# Reading a minibinder's interface with an archaeal UPF0251 protein

The starting design is a 65-residue minibinder that lays two helices against a mostly helical surface of its target, the archaeal UPF0251 protein EYH08_04840.

Target sequence: MPRWRWRCRWRGRGRPPTPVYISFVPRVEEFVPKPVQNGEPLVLTYPEIEALRLIDLEGLTYEEAAKHMGVSRGTVWRLVQNARKKLVQALIEGRPLKVESGGQLEEINQ

Starting design: HLSPAERAEERARNDEILAFTRAIMEQALREFDEAFPGDEEERRGLDQFMREYQALYDAFAARNQ

At one end of the site, binder F32, F36 and L46 gather around target W77. At the other, binder I17, F20, T21, Y53, L56 and F60 cover a hydrophobic patch formed by target V88, L91 and I92. Binder E31, E42 and E52 form salt bridges with target R84, R78 and K85, respectively.

All structures here, and all verdicts on whether binding rises, falls or holds, are computed rather than measured. Each design makes one change to the binder and is compared with the running best, initially the starting design.

## T21→V

Q: Does T21→V cost us anything in binding to the target?

A: No, predicted binding holds. In the first helix, binder T21 rests against target V88. The similarly sized valine only grazes target V88 and I92, and binder I24 loses contact with target R84. Trading a hydroxyl for a methyl offers no evident advantage, so threonine stays.

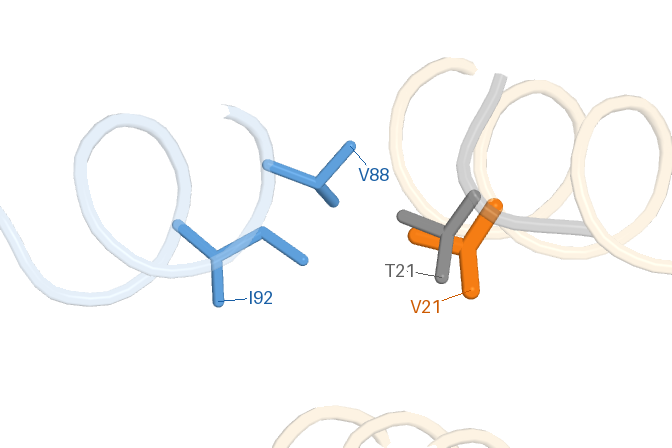
T21→V beside target V88 and I92, with the old side chain gray, the new one orange and target residues blue. Only one of the repeated predictions is pictured each time, with dashes for its possible hydrogen bonds; the discussion ignores those that don't recur across predictions.

## L56→D

Q: I only have budget for variants that improve binding. Does L56→D qualify?

A: It doesn't; predicted binding goes down. Binder L56, in the second helix, lies against target Q89 and I92. The aspartate design cannot be placed reliably, but a charge probably makes a poor neighbor for that isoleucine.

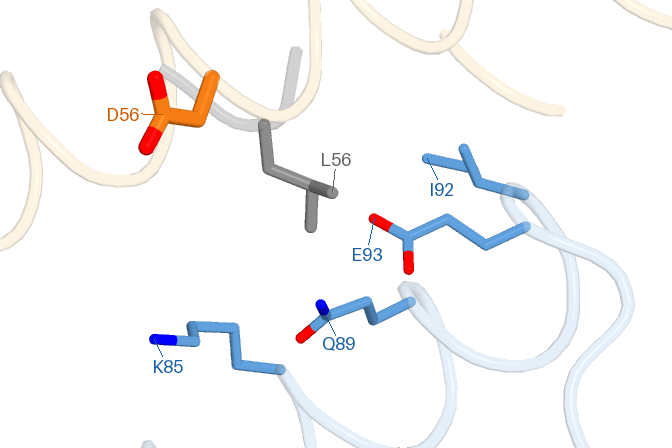
L56→D laid onto the earlier design's pose, with target K85, Q89, I92 and E93.

## A35→D

Q: Is the A35→D design expected to keep, gain or lose binding?

A: It is likely to keep it. Binder A35 ends the first helix, where its backbone hydrogen-bonds to target R73. Aspartate preserves that bond and touches target Y62, while binder E42 and F49 pick up target G74 and W77, respectively. The added contacts bring no clear benefit, and the change is set aside.

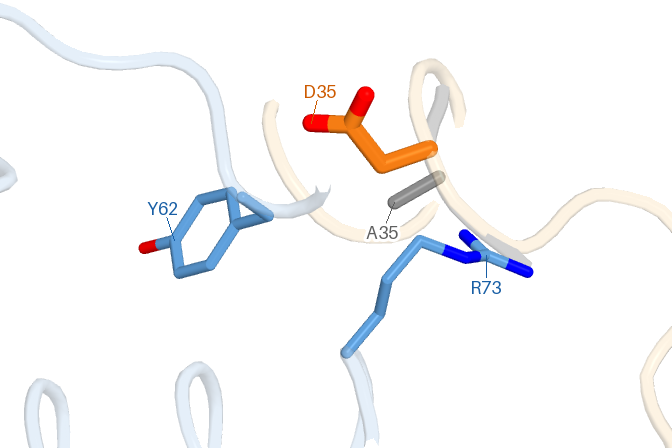
A35→D with target Y62 and R73.

## Q27→M

Q: Does Q27→M cost any binding?

A: No cost is predicted. Binder Q27, in the first helix, just brushes target R84. Methionine settles against that arginine, and binder F49 gains contact with target W77, yet the closer fit is not enough to replace the running best.

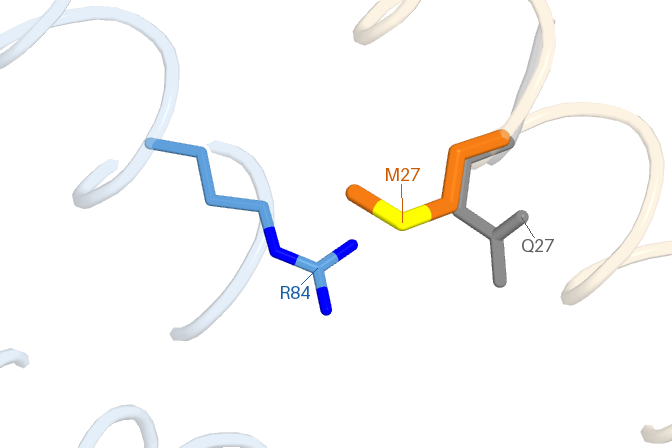
Q27→M with target R84.

## L56→Y

Q: If I can only afford improvements, does L56→Y qualify?

A: No, binding is expected to fall. Leucine's fit against target Q89 and I92 gives way to an uncertain placement of the binder. Since aspartate also fares worse, the position may need a side chain that is both nonpolar and moderate in size.

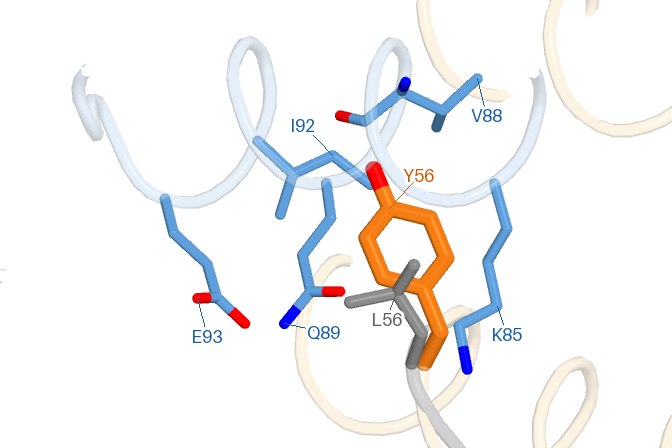
L56→Y laid onto the earlier design's pose, with target K85, V88, Q89, I92 and E93.

## F36→R

Q: Could you tell me whether F36→R should keep, gain or lose binding?

A: It is expected to lose binding. From the loop between the helices, binder F36 presses on target R73, G74 and W77. No dependable arrangement emerges with arginine, which plausibly gives up aromatic packing while bringing a positive charge near target R73.

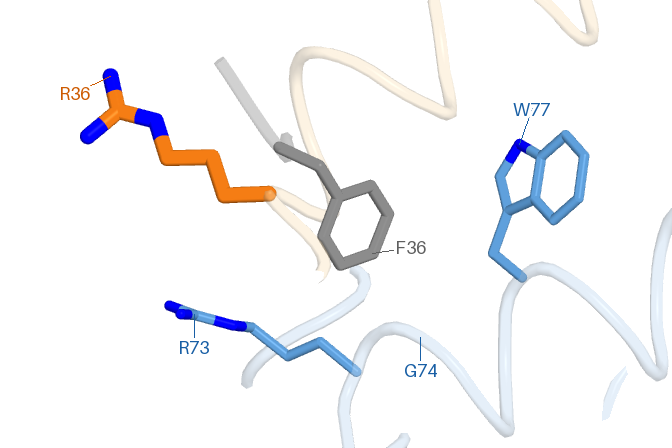
F36→R with target R73, G74 and W77.

## A35→S

Q: Do we give up any binding with A35→S?

A: No, modelled binding is about the same. Serine, like alanine, hydrogen-bonds through its backbone to target R73. That bond needs no particular side chain, and the new hydroxyl finds no partner on the target. The starting design remains the running best.

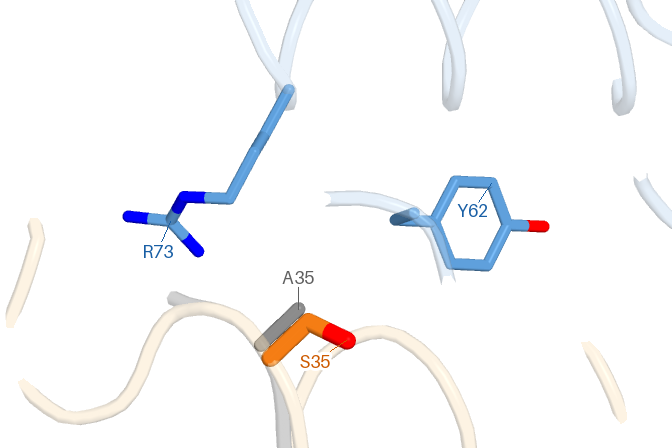
A35→S with target Y62 and R73.

## E52→N

Q: My budget covers only gains in binding. Does E52→N make the cut?

A: It doesn't; computed binding drops. Binder E52, in the second helix, forms a salt bridge with target K85. Asparagine is shorter and neutral, so losing that pairing is a reasonable explanation, though this design's own contacts are uncertain.

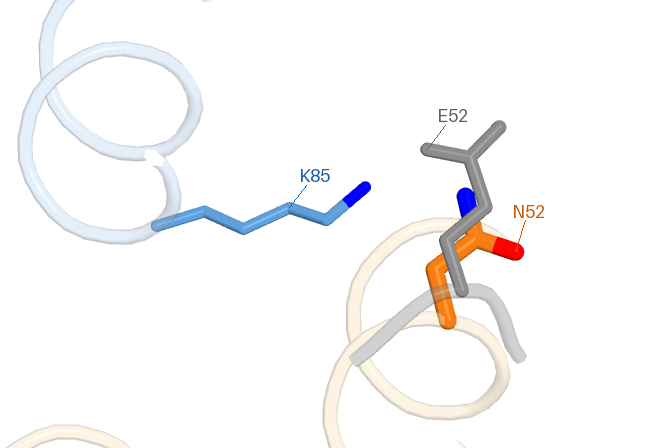
E52→N with target K85.

## E42→I

Q: I would be grateful to learn whether E42→I is expected to keep, gain or lose binding.

A: It is predicted to gain. Binder E42, in the second helix, pairs with target R78, whereas isoleucine nestles against target G74 and W77. Binder F36 also reaches target Y62, and binder Y53 hydrogen-bonds to the backbone of target K85, although binder I17 and F32 let go of target I92 and W77, respectively.

Glycine leaves room on a helix surface, and covering that space beside a tryptophan may be worth more than the salt bridge. This design becomes the running best.

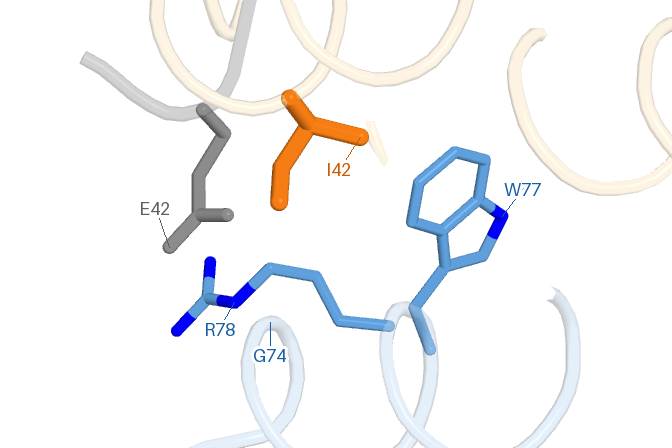
E42→I with target G74, W77 and R78.

## Y53→K

Q: Does Y53→K cost us anything in binding?

A: Yes, the predicted loss is large. Binder Y53, in the second helix, lies across target K85 and V88 and hydrogen-bonds to that lysine's backbone. The new design has no trustworthy placement. Presumably the ring is missed, and a positive charge is unwelcome beside target K85.

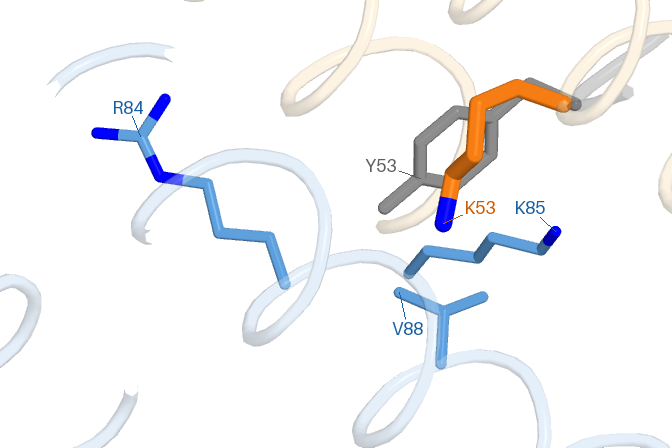
Y53→K with target R84, K85 and V88.

## E52→Y

Q: With funds only for better binding, should I choose E52→Y?

A: No, predicted binding falls sharply. Binder E52 both leans on target K85 and pairs with its charge, while the tyrosine design's contacts cannot be established. A small and a large neutral replacement both fare worse, suggesting that the negative charge matters.

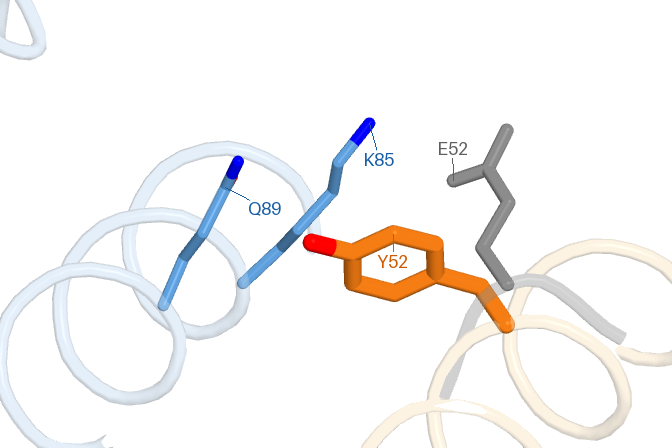
E52→Y with target K85 and Q89.

## A35→Q

Q: Should we expect A35→Q to keep, gain or lose binding?

A: Expect a large gain. Glutamine retains alanine's backbone bond to target R73, lies against target T61 and Y62, and hydrogen-bonds to that tyrosine's backbone. Binder I17 also regains target I92.

Aspartate touches target Y62 without benefit and serine adds no contact, so glutamine's combination of reach and hydrogen bonding may be the difference. The change joins E42→I in the running best.

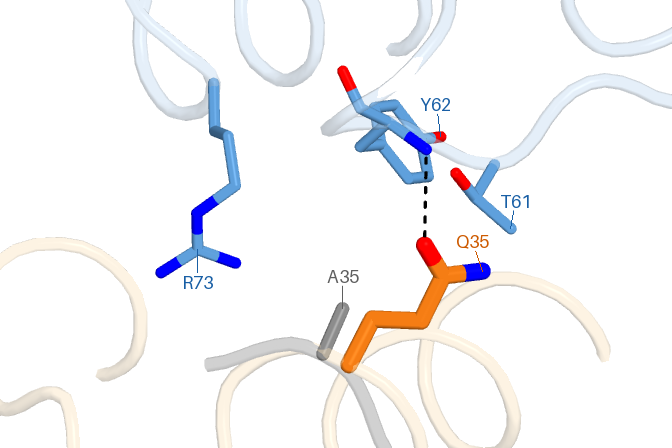
A35→Q with target T61, Y62 and R73.

## F49→L

Q: Is there a binding cost to F49→L?

A: No, binding is predicted to hold. Binder F49, in the second helix, spans target W77, Q81, N82 and K85. Leucine keeps all but target N82, suggesting that nonpolar bulk suffices without a ring. The running best retains phenylalanine.

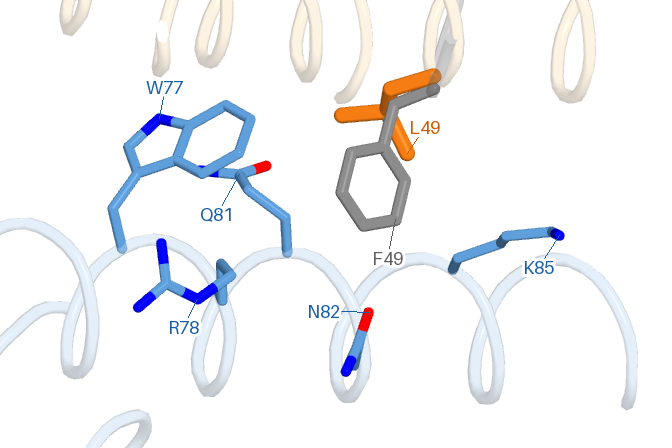
F49→L with target W77, R78, Q81, N82 and K85.

## F20→R

Q: I can only pay for designs that improve binding. Is F20→R one?

A: It isn't; modelled binding drops steeply. Binder F20, in the first helix, covers target V88 and L91. With arginine, the binder's position is unresolved, probably because a charged group is a poor cover for these hydrophobic residues.

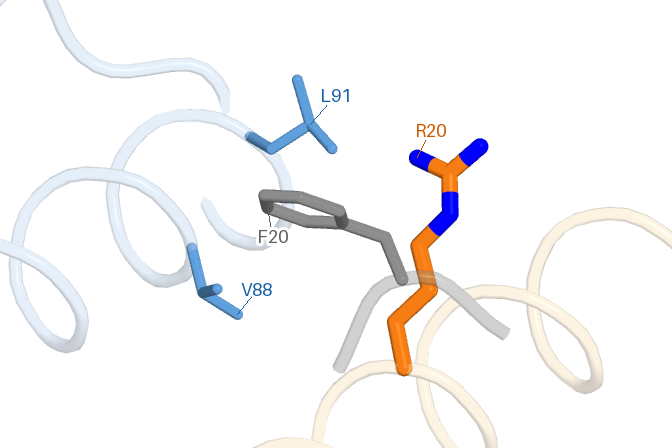
F20→R with target V88 and L91.

## Q27→K

Q: Would you expect Q27→K to keep, gain or lose binding?

A: A gain is expected. Where glutamine only skims target R84, lysine forms a salt bridge with target D56. That pairing, which methionine cannot offer, appears to outweigh both the nearby positive charge of target R84 and binder I17's lost contact with target I92. The running best now carries Q27→K, A35→Q and E42→I.

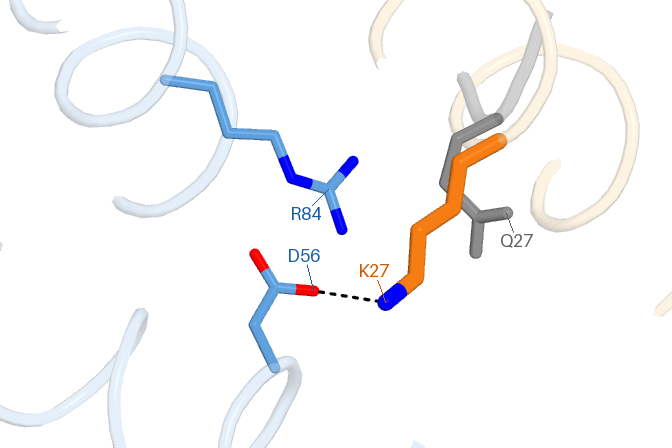
Q27→K with target D56 and R84.

## L46→M

Q: Does L46→M sacrifice any binding?

A: Yes, predicted binding weakens. Both side chains rest on target W77 from the second helix, while binder Y53 exchanges its contact with target V88 for one with target R84. That shift may contribute, but the contacts at the changed position do not explain the loss.

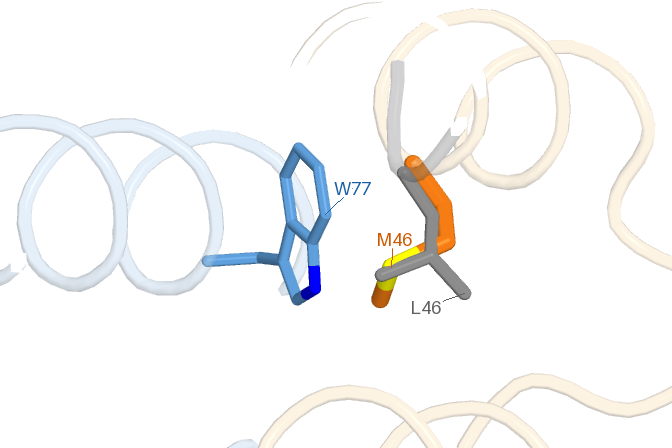
L46→M with target W77.

## I17→F

Q: Does I17→F earn a place in a budget reserved for improvements?

A: It doesn't; computed binding is far weaker. Binder I17, in the first helix, scarcely reaches target L91 and I92. Phenylalanine sits against both, but binder F20 loses target V88 and L91, and binder F49 loses target K85. The new ring seems to displace more valuable packing.

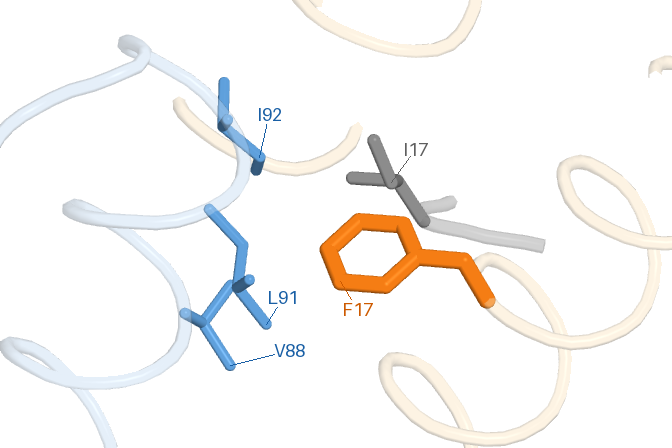
I17→F with target V88, L91 and I92.

## A28→T

Q: Is A28→T likely to keep, gain or lose binding?

A: It is predicted to keep it. Binder A28, in the first helix, makes only glancing contact with target Q81 and R84, and threonine hydrogen-bonds to both. Those bonds may merely repay the cost of taking polar groups out of water. The change is not carried forward.

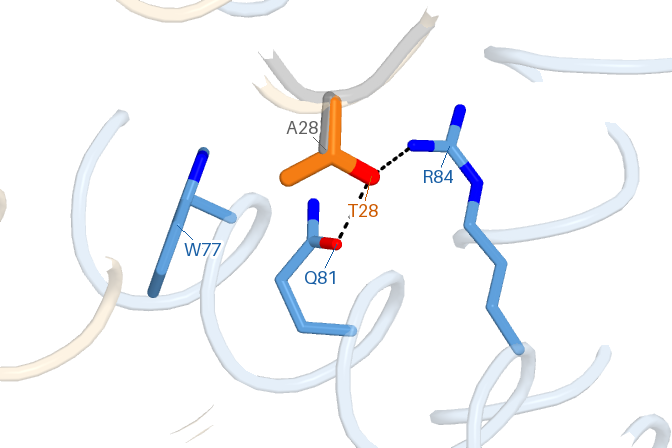
A28→T with target W77, Q81 and R84.

## Q27→K, A35→Q and E42→I together

The best design overall combines these three changes and is predicted to bind far better than the start, with a confidently modelled interface.

Final design: HLSPAERAEERARNDEILAFTRAIMEKALREFDEQFPGDEEIRRGLDQFMREYQALYDAFAARNQ

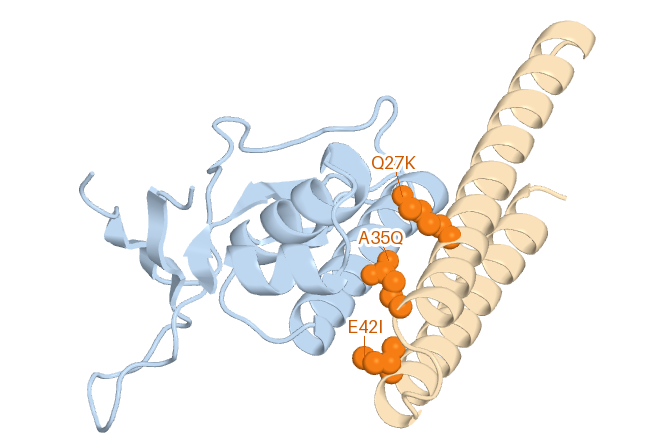
The whole final complex, with the target pale blue, the binder pale orange and the side chains changed by Q27→K, A35→Q and E42→I as orange spheres.

## What this target wants from a binder

The predictions favor nonpolar cover at both ends of the site. Around target W77, they favor phenylalanine at binder position 36, isoleucine at 42, leucine at 46, and phenylalanine or leucine at 49. Along the target stretch from K85 to I92, they favor keeping binder F20, Y53 and L56. Binder F60 also lies there, though its importance is untested.

Polar side chains fare best where they reach a specific partner: binder Q35 for the backbone of target Y62, binder K27 for target D56, and binder E52 for target K85. Binder E31 keeps its links to target Y62 and R84 but is likewise untested.

The predictions discourage replacing the packing residues at binder positions 20, 36, 53 and 56 with charged ones, neutralizing 52, placing methionine at 46, or adding aromatic bulk at 17 or 56. An extra contact alone does not ensure better predicted binding, so weigh each one against what its neighbors lose.